Side-chain changes in a minibinder against a TetR/AcrR family regulator

The target is a TetR/AcrR family transcriptional regulator from Actinomycetes: MGRPRGFDEATVVRSAAELFSTRSYDGISMDDLVTHLGVHRNSLYKTFGSKRGLYQAALRWSLEHHVAPLVDRVAGAGDLAEALRVAVGEPAAEAGLNLLLMAAVERAPVDPEVADQLAPVLAAFDQAARAAAGRHAEHDGGGGGRGGGGEDGGEDGVALALTATILGLRLRARAGASGANIDQAGAALAHRLTHHV

The starting design is a helical minibinder of 83 residues: EEEEEEELLERLEETLKRYEKALDALRKLLGDGGSSADREVYYSFYAFVIAMLRAMIRRAFARARRRDDDDDDDEEEEEEEEE

Folding the sequences together gives this model.
Amino acid sequence: MGRPRGFDEATVVRSAAELFSTRSYDGISMDDLVTHLGVHRNSLYKTFGSKRGLYQAALRWSLEHHVAPLVDRVAGAGDLAEALRVAVGEPAAEAGLNLLLMAAVERAPVDPEVADQLAPVLAAFDQAARAAAGRHAEHDGGGGGRGGGGEDGGEDGVALALTATILGLRLRARAGASGANIDQAGAALAHRLTHHV
Amino acid sequence: EEEEEEELLERLEETLKRYEKALDALRKLLGDGGSSADREVYYSFYAFVIAMLRAMIRRAFARARRRDDDDDDDEEEEEEEEE
Repeated sequence: MGRPRGFDEATVVRSAAELFSTRSYDGISMDDLVTHLGVHRNSLYKTFGSKRGLYQAALRWSLEHHVAPLVDRVAGAGDLAEALRVAVGEPAAEAGLNLLLMAAVERAPVDPEVADQLAPVLAAFDQAARAAAGRHAEHDGGGGGRGGGGEDGGEDGVALALTATILGLRLRARAGASGANIDQAGAALAHRLTHHV
Repeated sequence: EEEEEEELLERLEETLKRYEKALDALRKLLGDGGSSADREVYYSFYAFVIAMLRAMIRRAFARARRRDDDDDDDEEEEEEEEE
């Protein structure tokens, strides 16, 4: 949209993030990117250096604009069930988590800079889940009974379980699992978090 | 070579310990997984754990390939750009 000579870098990066969230890195050629983005090949190379450089910029954009807001909602949520429902069902969270998952599984193993981009975000996600789990324990009144026996912290285990389950739901959805089954699993976990933690 | 394998095994063991704690927490929330929805939660958890373990293994092999005279990782990007 109005990019024949000077493209809007932010719009291009967002559009690339959308494409990379739906297709594998190796399945997208530079020609595919030129066609999808509507930007001259030389402009992409001059700005991003390579497909790899464009991917890293797109990932950074998605982490900042899709994943970070989700992390903030989870960290501040008085309702873990809603945070889970958003993560499973809303398009922006879905797109961000899909790209995060694919980056972790497919690119981080072969690109150290992608691995470096993901590590703090995954840690922040775990910390947000832990904070939300702690608030649920306080609201339940009895769940805050922190006797001296809980050295491993049930909150750390719950946080990692929540993170792993959310990303696992996205992985199964991407692999073709029924949307109804995914929705039922998300609802079941959300229900258990509301009535147990 | 052998140090790389021991480093990989140590990281895998550490990762498995973390996920074991997470599994224990999940069991407390869901019990024995009686409903089909509860089982889908367990399946999703395991799918993610397996994917991350595979990614760790792939990363170790990718590092070994770079050390064994295979420096084509950067050329892969250039070849895609030329097409």

The site is a largely helical surface where the target's small A161, A164, G168 and A185 lie among leucines, alongside the positively charged R172 and R192. The binder covers it with its first two helices, and the second reaches on to the target loop around P109. All structures and outcomes here come from prediction, and none has been measured. Each variant is made from the running best, initially the starting design, and compared with it.

What does V41S do in the binder's second helix?

Result: The variant is predicted to bind far more weakly. V41 rests against the target's A185, whereas with serine the binder has no reliable placement. A small polar side chain probably cannot supply the nonpolar contact this spot needs.

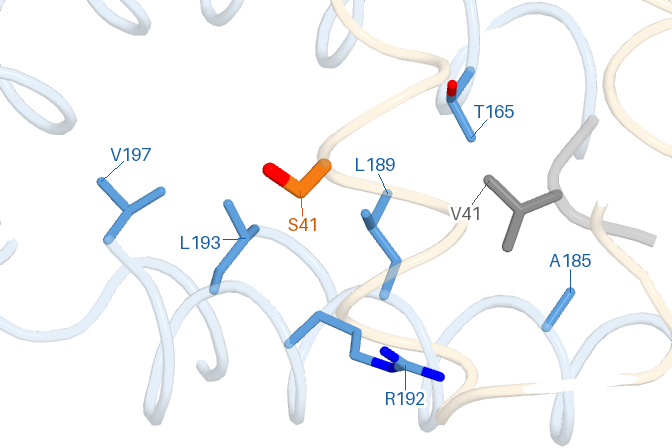
V41S is overlaid on the earlier pose, with the old side chain gray, the new one orange and target residues including A185 and L189 blue. Throughout, dashed lines are the polar contacts of just the one model drawn; the description keeps to bonds found in a majority of the models.

How does M52K, further along that helix, fare?

Result: The modelled interface deteriorates sharply. M52 only grazes the target's A104, yet lysine leaves the complex without a dependable structure. So light a contact hardly explains the loss, though a charge may be costly in nonpolar surroundings.

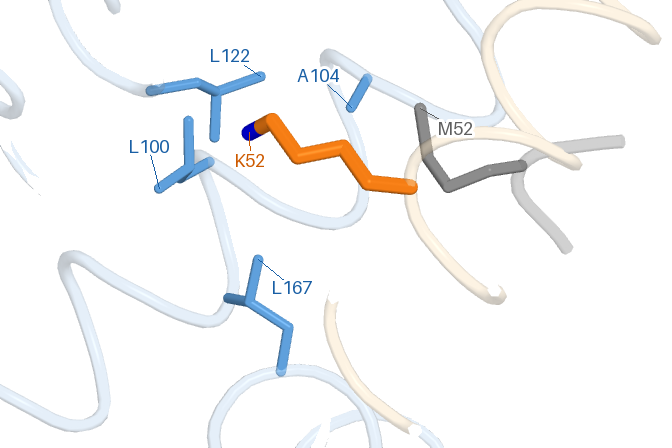
M52K is laid onto the earlier pose near target residues L100, A104, L122 and L167.

What happens when E40Q, R66Q and E83R come together?

Result: Predicted binding is about the same, and the changes are not kept. Q40 replaces a salt bridge to the target's R172 with hydrogen bonds and still touches target A185. The binder shifts, and its S44 also hydrogen bonds to R172, so neutral bonds may make up for the lost charge pair. Q66 gives up a faint contact with target V110, while position 83 has no lasting partner in either form.

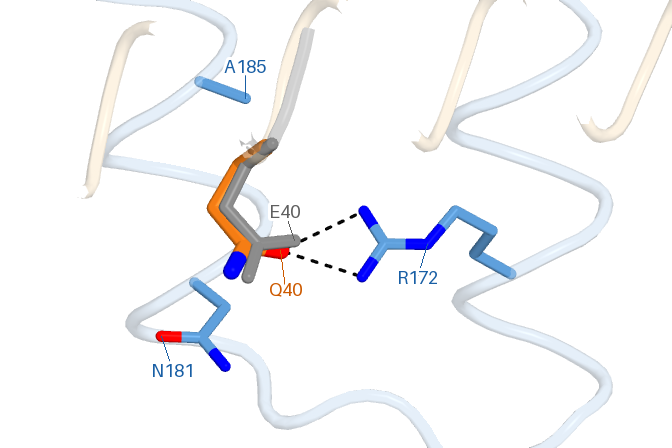
E40Q is shown with target residues R172, N181 and A185.

What about A25L, E40D and R59Y?

Result: This is a poorer predicted binder. L25 touches the target's G157 as well as V158, and the shorter D40 keeps the salt bridge to target R172 but leaves A185. Y59 lies against target V110, giving up arginine's hydrogen bond to the A108 backbone and its contact with P109. The binder moves and gains contacts through its L29 and M52, apparently too little to compensate, although no single change can be blamed.

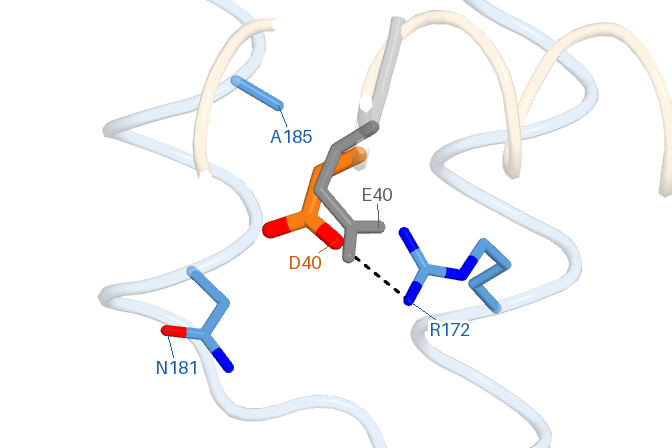
E40D appears beside target residues R172, N181 and A185.

How does the design respond to R18K, L29P and R59K?

Result: The modelled interaction gets much weaker, and no trustworthy arrangement emerges. In the running best, R18 meets the target's L160, R59 its A108 and P109, and L29 its R192, L193 and H196. Proline tends to disrupt helices, making L29P a plausible cause, but the lysines could also contribute.

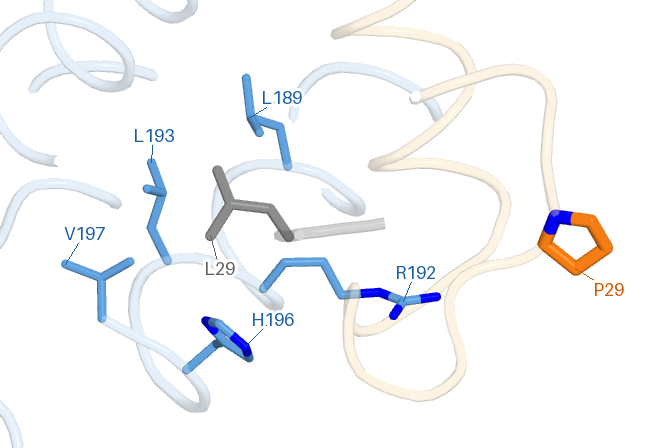
L29P is superimposed on the earlier pose near target residues R192, L193 and H196.

What is the effect of A55L in the second helix?

Result: The change is computed to be unfavorable. A55 sits at the edge of contact with the target's A104, V105 and P109, while leucine brushes only V105. The binder shifts and its R59 comes away from target P109, suggesting that the extra bulk displaces this stretch of helix.

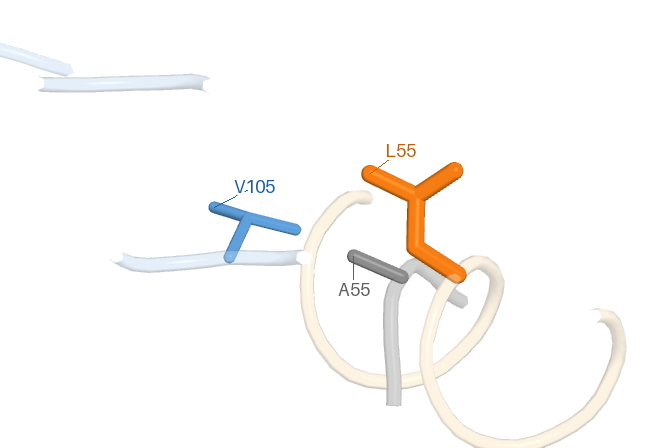
A55L is shown by target V105, with the old binder laid onto the new pose.

What follows from K21R, L29E and D38N?

Result: The variant is a far poorer predicted binder and cannot be placed with confidence. Beforehand, K21 and D38 form salt bridges with the target's D152 and R192, respectively, and L29 leans on target L193. Neutralizing D38 or putting a charge at a nonpolar contact could each hurt, but their effects are not separated.

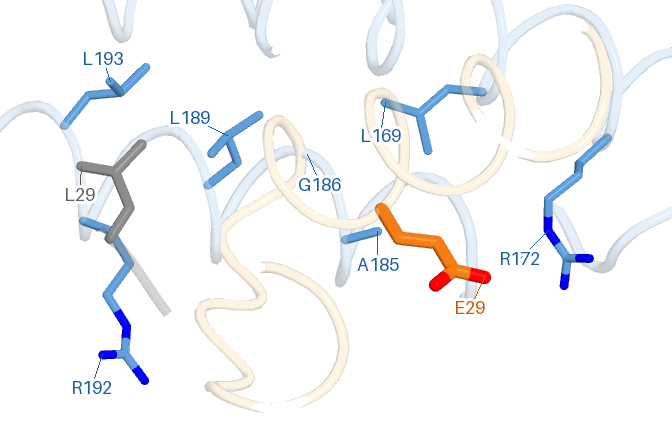
L29E is overlaid on the earlier pose among target residues including L189, R192 and L193.

How do S44T, A62I and E80D compare with the running best?

Result: The modelled interface deteriorates greatly. T44 retains serine's contacts with the target's G168 and L169, adds T165 and hydrogen bonds to R172. I62 loses alanine's light touch on target P109 and V110, and position 80 stays out of the interface. These contacts do not explain so large a decline.

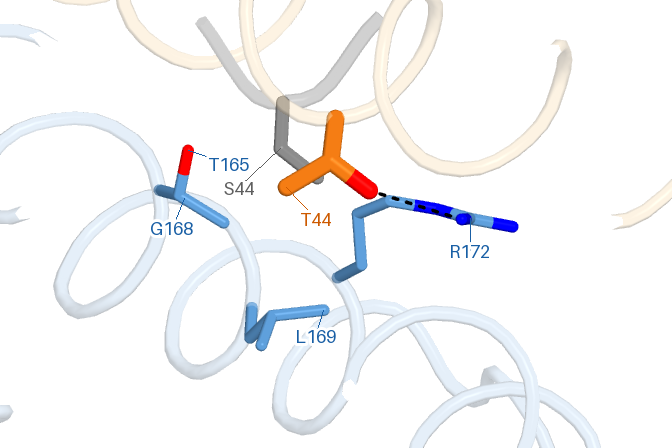
S44T is shown with target residues T165, G168, L169 and R172.

What comes of R18M, L30D and E80Y?

Result: The combination is computed to be strongly unfavorable, with no convincing bound structure. R18 originally lies against the target's L160 and L30 against its R192, while E80 has no steady partner. Aspartate might seem a natural match for arginine, but leucine may be valuable for covering arginine's hydrocarbon stem. The accompanying changes leave that uncertain.

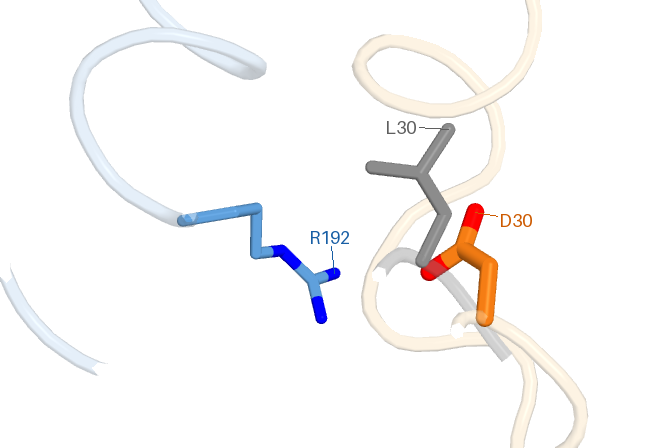
L30D is laid onto the earlier pose beside target R192.

What does A37V do early in the second helix?

Result: The modelled interaction gets weaker. Alanine contacts the target's Q184, whereas valine contacts its A188. A branched side chain may fit less well here, and valine is also generally less suited to helices.

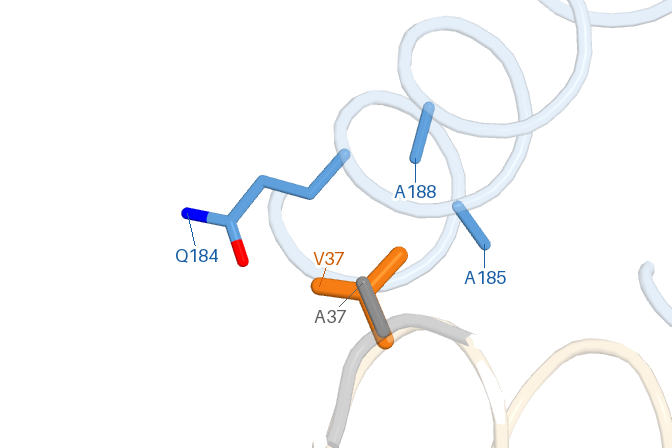
A37V appears with target residues Q184, A185 and A188.

And A22Y, in the first helix?

Result: This variant is predicted to bind much more weakly. A22 nestles against the target's L160 and A161, and with tyrosine the binder's position becomes uncertain. The helices probably approach too closely to admit an aromatic ring.

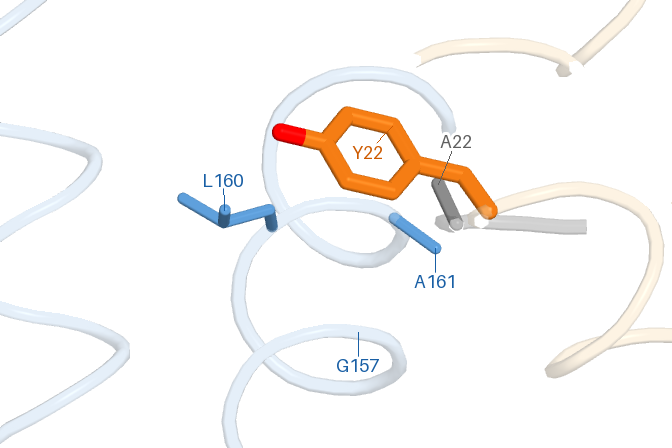
A22Y is shown near target residues G157, L160 and A161.

How does A62N, late in the second helix, turn out?

Result: The modelled interface improves, and this variant becomes the running best. Alanine only skims the target's P109 and V110, whereas asparagine hydrogen bonds to the P109 backbone. Loops often leave backbone carbonyls available, and an amide that can donate a hydrogen bond seems well suited to this one.

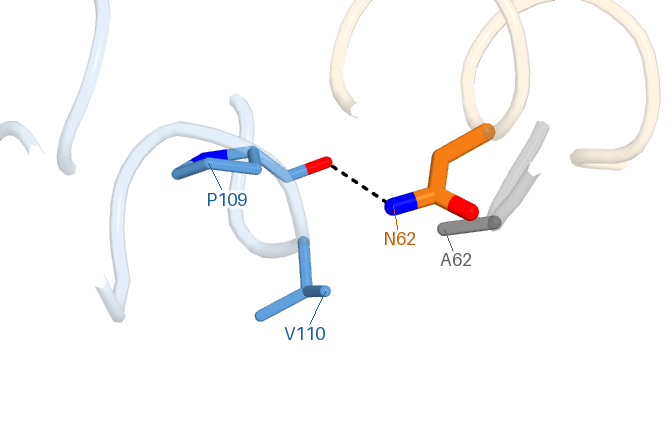
A62N is shown beside target residues P109 and V110.

With N62 in place, what do K21N, D24R and L29I do?

Result: The variant is predicted to bind more tightly, and all three changes are carried forward. Where D24 has no lasting contact, R24 hydrogen bonds to the backbone of the target's G150 and lies against E151. A long, positive side chain plausibly suits this acidic loop. Position 21 makes only glancing contacts before and after, while I29 keeps target L193 but loses leucine's contacts with R192. R24 is an appealing explanation, though it is never tested alone.

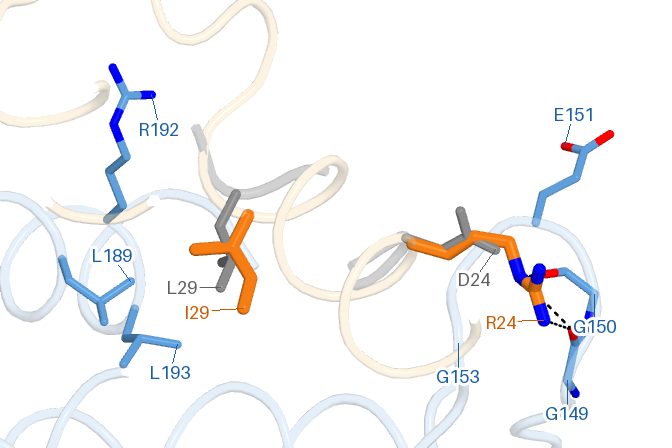
L29I and D24R appear with target residues including G150, E151, R192 and L193.

What happens with E82M in the third helix?

Result: The modelled interaction is essentially unchanged, so the running best keeps E82. Both glutamate and methionine merely brush the target's R41, which suggests that this contact contributes little.

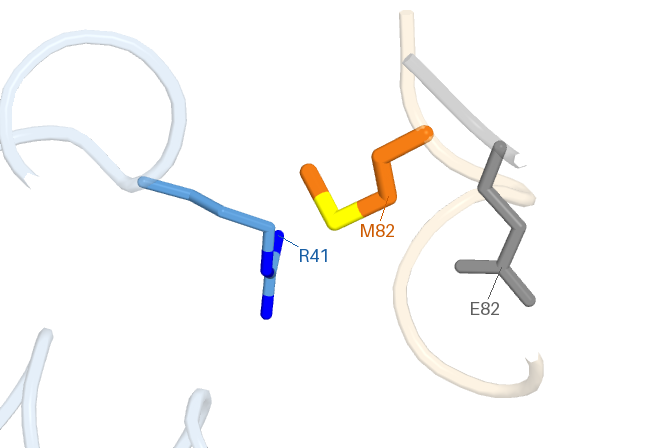
E82M is shown near target R41, with the old binder laid onto the new pose.

How do T15R, F48Y and D74L fare?

Result: They make a much poorer predicted binder, with no reliable docking. F48 sits against the target's A164 and L167, while T15 and D74 have no stable contacts. Adding a hydroxyl at that nonpolar patch may be the cost, although the other changes cannot be excluded.

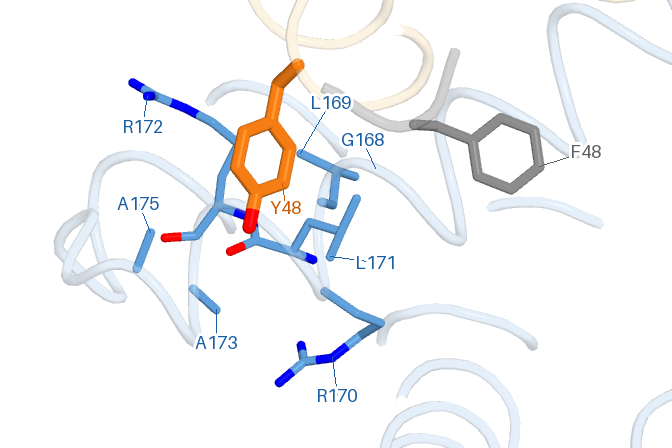
F48Y is superimposed on the earlier pose near target residues including G168, L171 and R172.

What is the effect of Y19F, Y43R and I50T?

Result: The modelled interface deteriorates. F19 preserves the contact with the target's L160, and position 50 remains outside the interface. Y43 rests on target R172, so arginine there brings two positive charges together. The binder shifts, its R24 losing contact with target E151 and its A47 with target L171. Repulsion is a reasonable inference, but this variant does not isolate it.

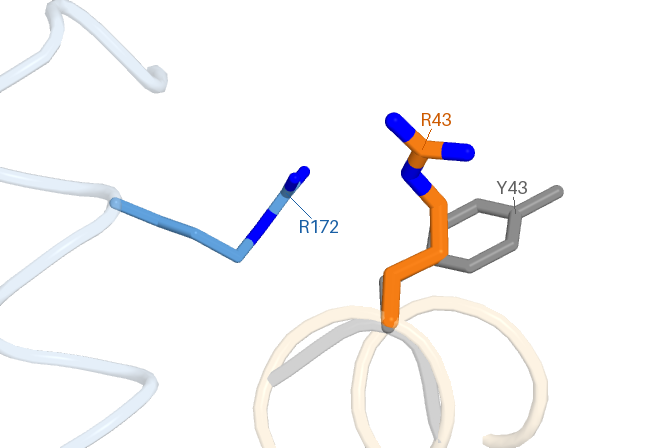
Y43R is shown beside target R172.

The overall best design carries K21N, D24R, L29I and A62N, and is a far better predicted binder than the start, with a confidently modelled interface: EEEEEEELLERLEETLKRYENALRALRKILGDGGSSADREVYYSFYAFVIAMLRAMIRRAFNRARRRDDDDDDDEEEEEEEEE

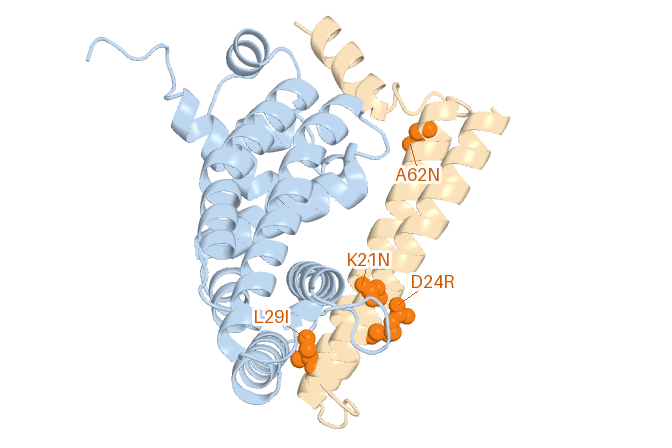
The whole final complex shows the target in pale blue and the binder in pale orange, with side chains that differ from the start as orange spheres.

For this target, the predictions favor a closely fitted, mostly nonpolar center. Binder V41 covers target A185 and L189, F45 and F48 cover the patch at target A164 and L167, and I29 and L30 meet target L193 and R192. Alanine is preferred to the larger residues tried at binder positions 22, 37 and 55, and methionine to lysine at 52.

Around that center, the favored design pairs binder D38 and E40 with target R192 and R172, although glutamine appears tolerable at 40. It also offers hydrogen bond donors to the target's loop backbones: N62 to P109, which helps on its own, and R24 to G150, which is supported only as part of a group. The predictions argue against serine at 41 and added bulk at those alanines. More tentatively, since these changes come in combinations, they discourage proline or glutamate at 29, aspartate at 30, tyrosine at 48 and a positive charge at 43 facing the target's R172.